Interviewer: A histidine on a target strand, one of five histidines at this site, sits just beneath a binder phenylalanine. The target is the UPF0102 protein HKL96_03435 from Phycisphaerae, possibly just one domain of it.

Its sequence: MQWKKNSTPAARLGRRGERLAAKHLRRHVGIKILARNVRCPGGEIDLIGLHHEDLVFIEVRTRSSEDFGPPELTIGHNKQRFLRRSARWFIARRRLERLTPRFDVVAIVWPPGQRPVVRHHVSVFAIRN

The starting minibinder, 87 residues long: MLKEIRFPGGTSDPAVTREVADQAEAIAPEIAPEDREEFLALIRDLRAVVDSGDADKIRRLKYRIFVFAGTRLKGIKAVYEYPYYED

Computed backbone of the complex, before any changes:
Amino acid sequence: MQWKKNSTPAARLGRRGERLAAKHLRRHVGIKILARNVRCPGGEIDLIGLHHEDLVFIEVRTRSSEDFGPPELTIGHNKQRFLRRSARWFIARRRLERLTPRFDVVAIVWPPGQRPVVRHHVSVFAIRN
Amino acid sequence: MLKEIRFPGGTSDPAVTREVADQAEAIAPEIAPEDREEFLALIRDLRAVVDSGDADKIRRLKYRIFVFAGTRLKGIKAVYEYPYYED
Repeated sequence: MQWKKNSTPAARLGRRGERLAAKHLRRHVGIKILARNVRCPGGEIDLIGLHHEDLVFIEVRTRSSEDFGPPELTIGHNKQRFLRRSARWFIARRRLERLTPRFDVVAIVWPPGQRPVVRHHVSVFAIRN
Repeated sequence: MLKEIRFPGGTSDPAVTREVADQAEAIAPEIAPEDREEFLALIRDLRAVVDSGDADKIRRLKYRIFVFAGTRLKGIKAVYEYPYYED
């Protein structure tokens, strides 16, 4: 495991969260997961999926507490710029221009020893700003 | 100000499902005309199975409605919440 050289609790929770998000999207939404942890110039995309005509770029956030859940999924301007650039790069490289890019967030609250709650937020910002 | 529409997952209770259909239908006028007929058809399909006891079909239709609304509406935040602590 390339990324598992120190198995911290936070890193382990993040990996579990990404696995659950992929399973959730596949089972309940019907999204085909095309790629996971995609390396792009300037960073990494958690999940990329296909949903009908939409190419979905998915950010997964996992927390261990219910402190009002995710901070309502505000993605900062720099992260949005990265995700837009990365989406364009991925589309061009894979020749997926026929698909409509979409940016989703999956927020997971997973307290220790408890079952998770998954919140799926669709189309949180557009590719063009 | 953003409006938030929440879709409760993890239940197929007929009363809750009808409420979802009602909320979705109320926002149909805000959807572009070319997509509105498809959206209303999904709502009609959901209503047709509300009392069927087919939890999986109800869940899938609710998710389709949720995604449709979230991708076609600006200024509205749609969220689908699924509590995995059931069963």

How do they meet?

Designer: All structures and binding effects here are predicted from modelled interfaces, not measured. The binder's second strand pairs with the target's strand at V118 and H120, that histidine. Its third helix lays Y63, F66, V67 and T71 against the target, and the loop after the strand adds Y84 and Y85. Each round edits the parent, the best design so far.

Interviewer: Might a binder with F66Y and Y80L be expected to bind more poorly?

Designer: Yes, poorer binding is expected. F66 rests on target H120 and V122, while Y80 hydrogen-bonds to H120 through its backbone. The variant has no reliable placement, so either edit could be responsible.

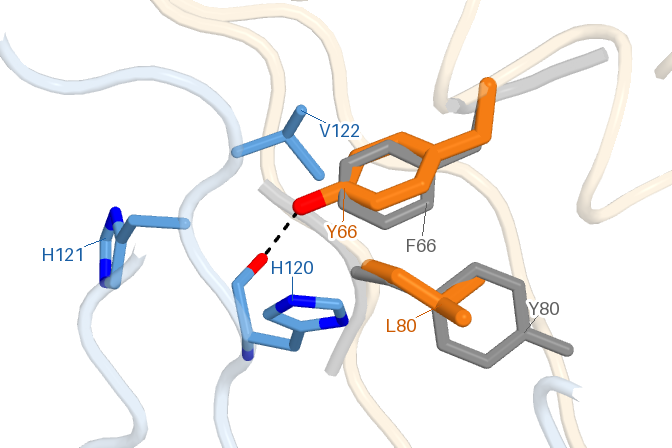
F66Y and Y80L near target H120, H121 and V122, with old side chains gray, new ones orange and target residues blue. Throughout, dashed lines are the polar contacts of just the one model drawn; some don't hold up in repeat predictions, and the text doesn't count them.

Interviewer: Do F66Y, Y80S and Y84D improve affinity?

Designer: No, predicted affinity drops sharply. Loop residue Y84 covers target L20, P116 and V118 and hydrogen-bonds to H24 and H28. A short, charged aspartate probably cannot do both jobs, though the other edits and an uncertain pose cloud that inference.

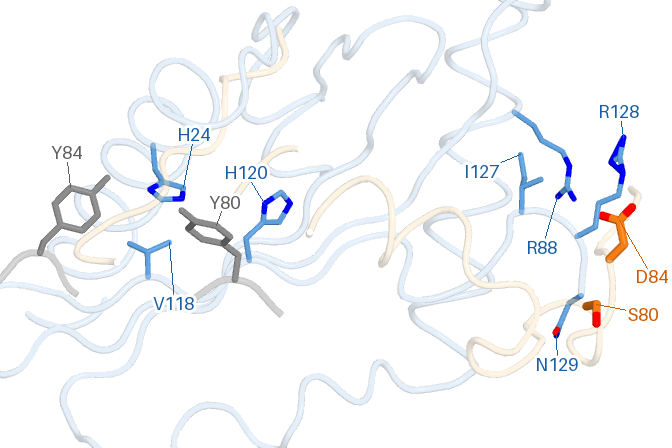
Y84D and Y80S, overlaid on the parent's pose, with target residues including H24, V118 and H120.

Interviewer: Would R59Q and Y82A hurt how it sticks?

Designer: No, likely no real effect. Helix residue R59 only grazes target H28, and glutamine makes no lasting contact. A82 keeps the backbone bond to target V118 but gives up the ring's packing on H24 and H28. Binder Y84 loses its bonds to those histidines, while binder E86 gains a salt bridge to target K23, perhaps compensating. The parent stays.

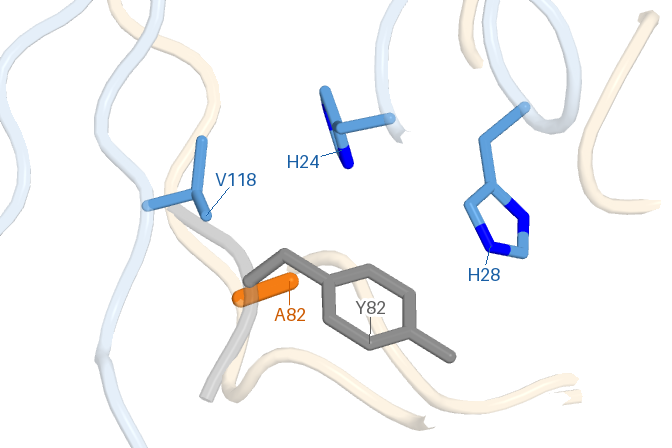
Y82A beside target H24, H28 and V118.

Interviewer: Predict the outcome of T71A and Y82E on complex formation.

Designer: It is predicted to be disfavoured. T71 leans on target R102, and alanine has less reach. Since alanine seems tolerable at 82, glutamate's charge may matter more than the missing ring, but no dependable pose confirms that.

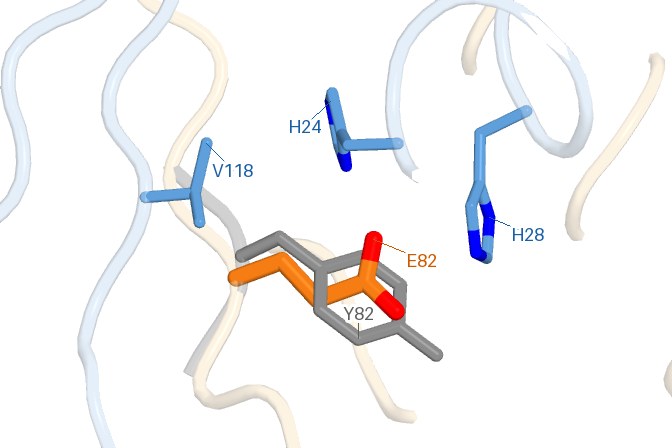
Y82E beside target H24, H28 and V118.

Interviewer: Classify binding with F66N and V79L: increased, decreased or unchanged?

Designer: Decreased, in the prediction. Asparagine offers little of the nonpolar surface F66 lays on target H120 and V122, and leucine enlarges the strand residue touching target H121. The docking is too uncertain to separate them.

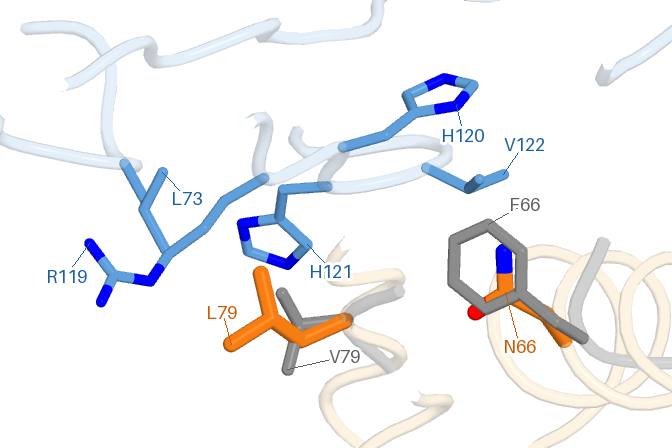
V79L and F66N among target R119, H120, H121 and V122.

Interviewer: Do T71R and Y85A tend to improve or spoil binding?

Designer: They are predicted to improve it. R71 still touches target R102 and adds a salt bridge to D54, which its length and positive charge suit. A85 trades the ring's packing on target R115 and V117 for a backbone hydrogen bond to R115, and binder V67 gains contact with target V122. The bridge is a plausible cause, though not isolated. Both edits enter the parent.

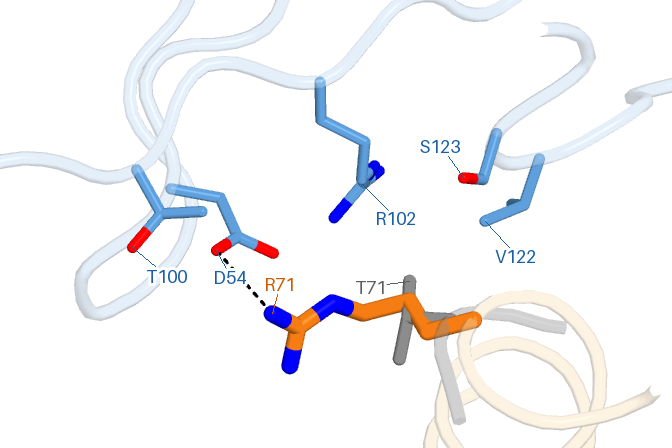
T71R near target D54, T100 and R102.

Interviewer: Might V49A with E81V bind more poorly?

Designer: Yes, much poorer binding is expected. Valine at 81 still touches target R119 but loses glutamate's salt bridge to it and the contact with V117. Binder V67 also leaves target V122. Position 49, in the second helix, stays off the interface, so any effect there would be indirect.

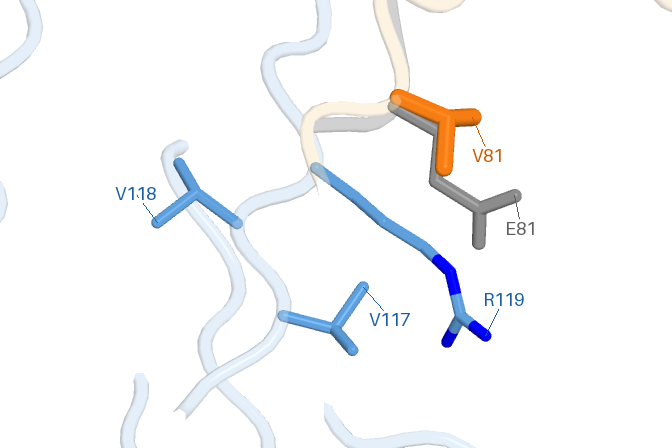
E81V beside target V117, V118 and R119.

Interviewer: Do I31L and V79E raise affinity?

Designer: No, predicted affinity drops. E79 keeps valine's packing on target R119 and H121 and adds a salt bridge to R119, while loop position 31 stays clear of the target. These contacts don't explain the loss.

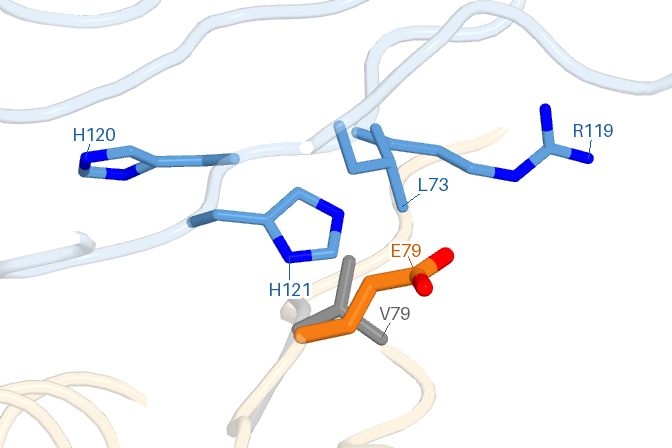
V79E beside target R119, H120 and H121.

Interviewer: Would F66Q and Y82F hurt?

Designer: Yes, they are predicted to hurt badly. Phenylalanine retains the ring that Y82 sets against target H24 and H28, whereas glutamine puts a polar group over target V122. I suspect F66Q more, but the model cannot place this variant with confidence.

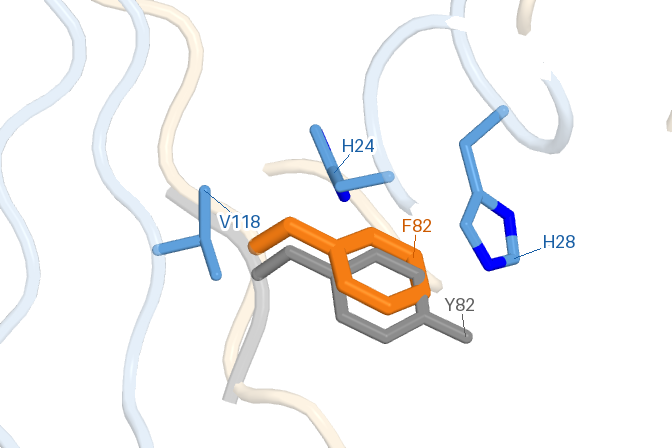
Y82F beside target H24, H28 and V118.

Interviewer: What do V79N and Y82E do to complex formation?

Designer: It is predicted to be strongly disfavoured, with no trustworthy pose. Both edits replace packing side chains on the pairing strand with polar ones less inclined to form strands, which may loosen its register with the target.

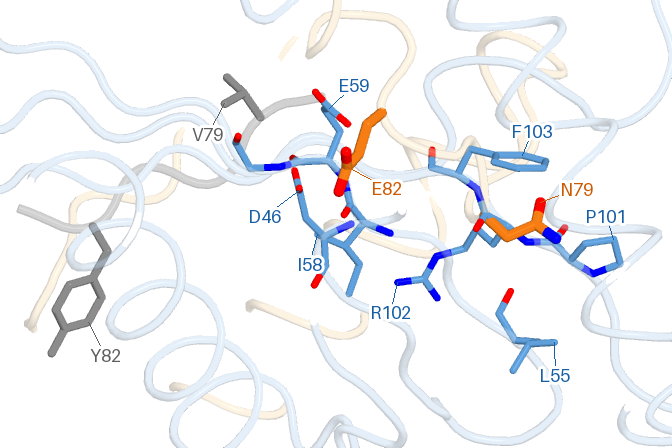
Y82E and V79N, overlaid on the parent's pose, with target residues including E59, R102 and F103.

Interviewer: With G70R and P83E, is binding increased, decreased or unchanged?

Designer: Greatly decreased, by prediction. Helix residue G70 brushes target V122 and S123, and strand residue P83 brushes P116 and V117. Arginine may not fit where glycine sits, though the uncertain pose leaves that open.

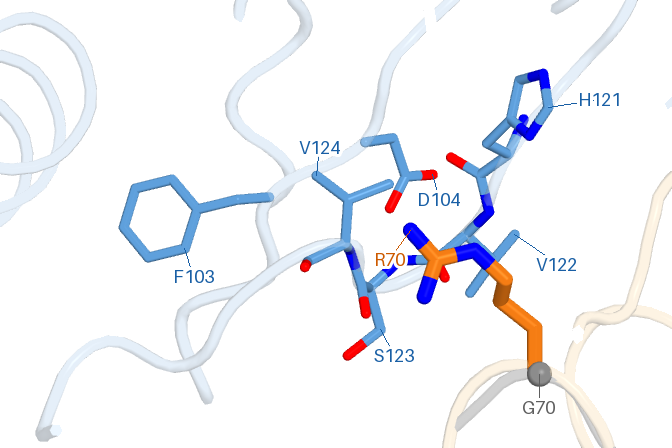
G70R, overlaid on the parent's pose, near target H121, V122 and S123.

Interviewer: Do A78L and V79E improve or spoil binding?

Designer: They should improve it. Where A78 hardly meets the target, L78 makes a backbone hydrogen bond to target H121. E79 bridges to R119 and now also hydrogen-bonds to H121, while binder R71 shifts its packing from target R102 to D54. V79E fares worse alongside I31L, so its partner seems to matter; leucine may help seat the strand. Both edits are carried forward.

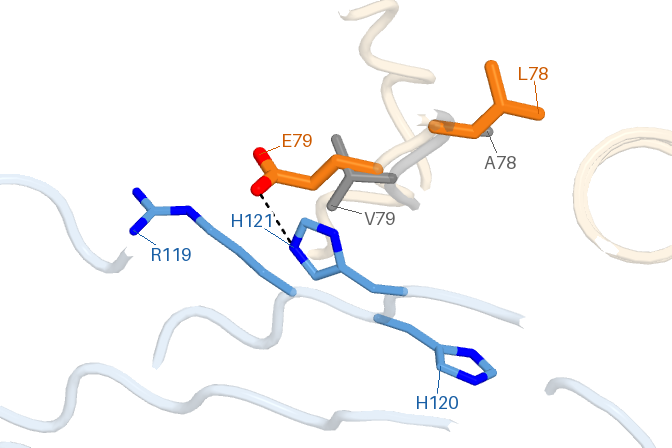
V79E and A78L beside target R119, H120 and H121.

Interviewer: Might G10S, D45E and K57R weaken binding?

Designer: Yes, far weaker binding is expected. None of these positions, in a loop and the second and third helices, holds a steady target contact. Yet binder L78 and E79 lose their hydrogen bonds to target H121, while binder R59 settles on target H28. An indirect shift is possible, but its source is unclear.

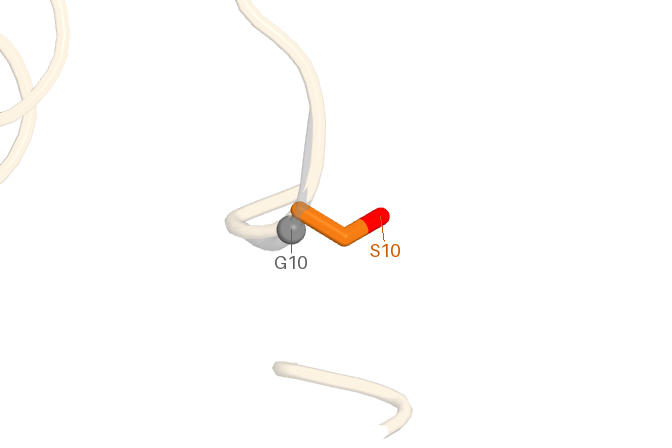
G10S, with no target residue close enough to be drawn.

Interviewer: Do Y80L and Y82T improve affinity?

Designer: No, predicted affinity falls steeply, and the placement is unreliable. These tyrosines make backbone bonds to target H120 and V118. Any residue but proline could supply those, so Y80's ring may support the binder's own structure, an inference consistent with each loss involving it.

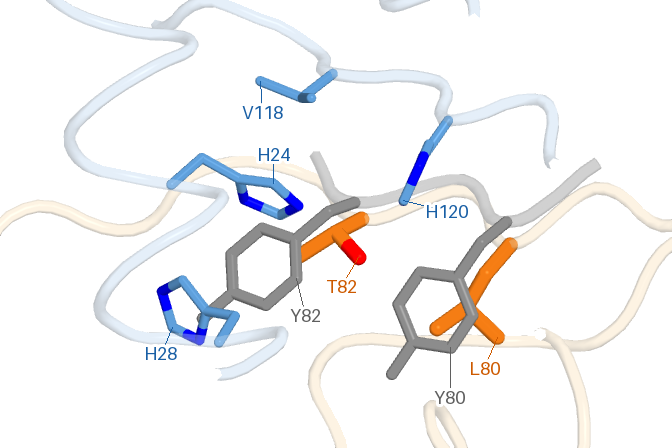
Y82T and Y80L near target H24, H28, V118 and H120.

Interviewer: Would V67K and E79D hurt?

Designer: Yes, the predicted harm is large. Lysine brings charge to valine's compact contact with target H51. Aspartate keeps E79's charge but may be too short to engage both target R119 and H121. No credible pose distinguishes these explanations.

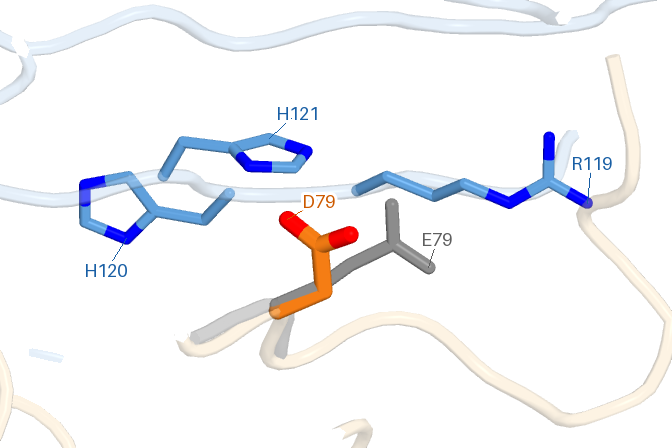
E79D, overlaid on the parent's pose, beside target R119, H120 and H121.

Interviewer: Predict complex formation with F66L and E81R.

Designer: Strongly disfavoured, the model says, and it finds no settled arrangement. Arginine at 81 would face target R119, replacing attraction with likely repulsion. Leucine stays nonpolar but lacks F66's flat ring for target H120.

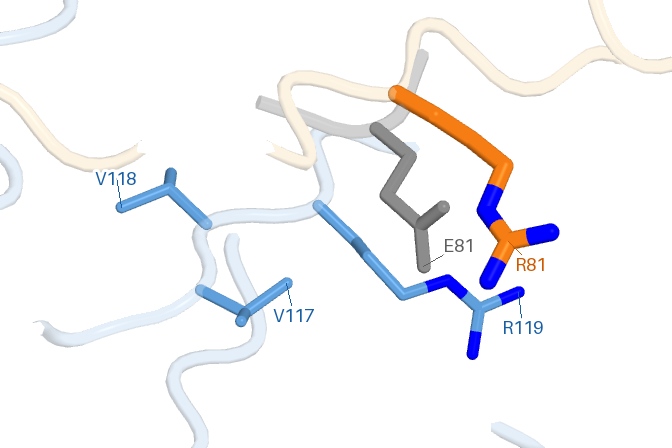
E81R beside target V117, V118 and R119.

Interviewer: Classify the effect of G70Y and R71K.

Designer: Predicted binding is greatly decreased, with the pose in doubt. Tyrosine, like arginine, may crowd target V122 and S123 from position 70. Lysine stays positive but lacks the forked tip arginine can offer target D54.

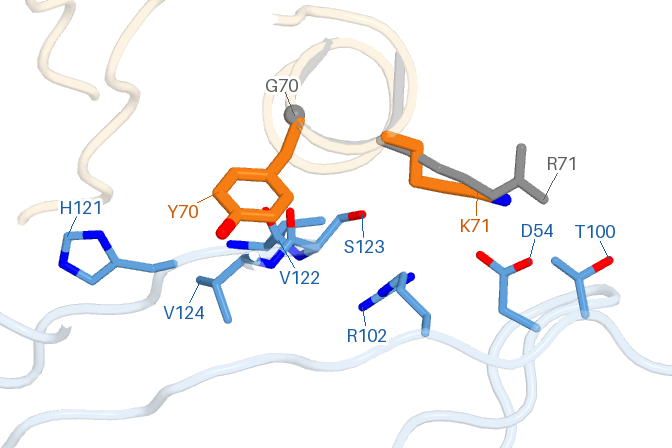
G70Y and R71K near target D54, R102, V122 and S123.

Interviewer: Do R71T and E79T tend to improve or spoil binding?

Designer: They are predicted to spoil it. T71 returns to target R102, giving up the bridge to D54. T79 keeps the packing and the hydrogen bond to target H121 but cannot bridge to R119, and binder L78 loses its backbone bond to H121. The charge pairs probably help, though they are removed together.

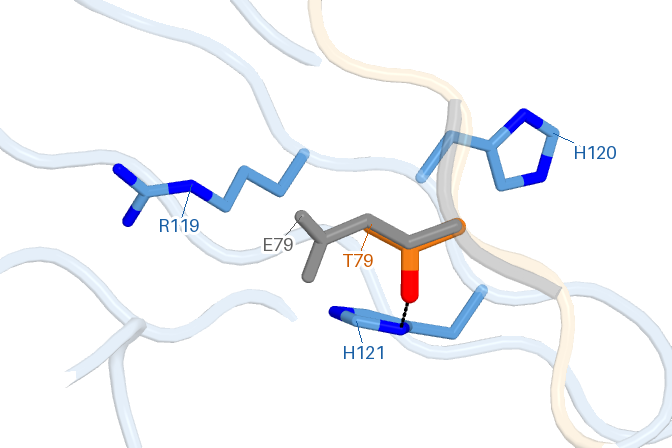
E79T beside target R119, H120 and H121.

Interviewer: Might K57R, E81V and P83N bind more poorly?

Designer: No, this variant should bind better, and it becomes the parent. N83 lies against target V117, which proline only skims. V81 touches target R119 without a salt bridge, and R57 stays off the interface. Binder Y84 gains a hydrogen bond to target H28 but leaves L20, A85 gains contact with target R115, and L78 loses its bond to target H121.

E81V and K57R each appear in an earlier loss, so context matters. Perhaps E79, now pairing with target R119, frees position 81, or removing proline relaxes the strand's end. No variant isolates either idea.

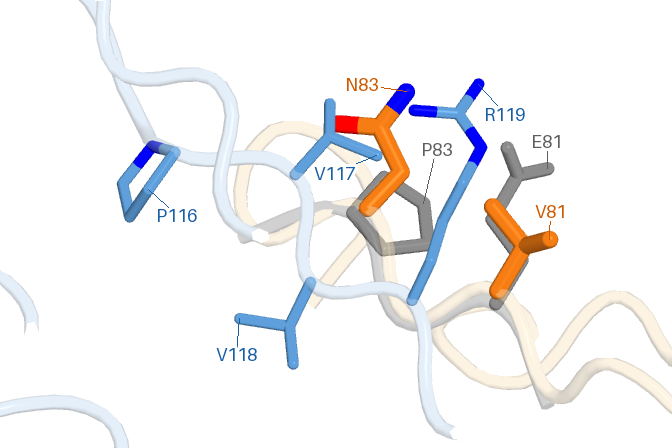
E81V and P83N beside target P116, V117, V118 and R119.

Interviewer: Which design comes out best overall?

Designer: That last one, carrying K57R, T71R, A78L, V79E, E81V, P83N and Y85A. It is predicted to bind far better than the start, with a confidently modelled interface.

Its sequence: MLKEIRFPGGTSDPAVTREVADQAEAIAPEIAPEDREEFLALIRDLRAVVDSGDADRIRRLKYRIFVFAGRRLKGIKLEYVYNYAED

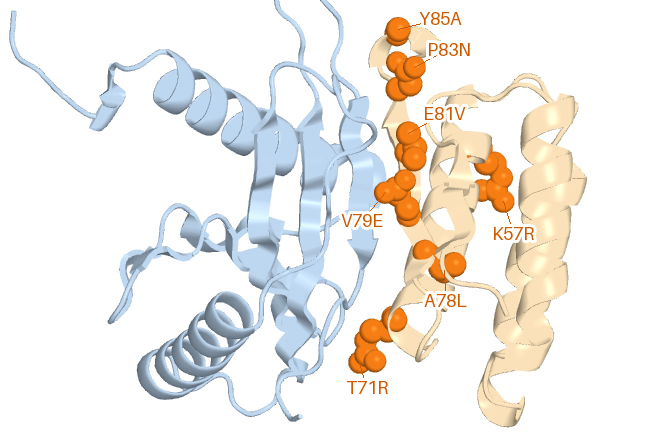
The final complex, target pale blue and binder pale orange, with side chains that differ from the start as orange spheres.

Interviewer: What does this target want from a binder?

Designer: The predictions favour a strand paired with target V118 and H120, flanked by aromatics: Y63 and Y84 at the target's H24 and H28, and F66 on H120 and V122. Y82 also packs on H24 and H28, though its ring appears less essential. They favour keeping Y80, compact V67 against target H51, and glycine at 70.

For charge, they favour arginine at 71 for target D54 and an acid near target R119, best modelled as E79 alongside L78. With those present, V81 and N83 suit the strand's end, and 85 needs no ring.

The predictions lean against replacing F66, bulk at 70, positive charge at 67 or 81, and acids at 82 or 84. All those warnings come from combined edits, and even changes away from the interface can accompany large predicted losses.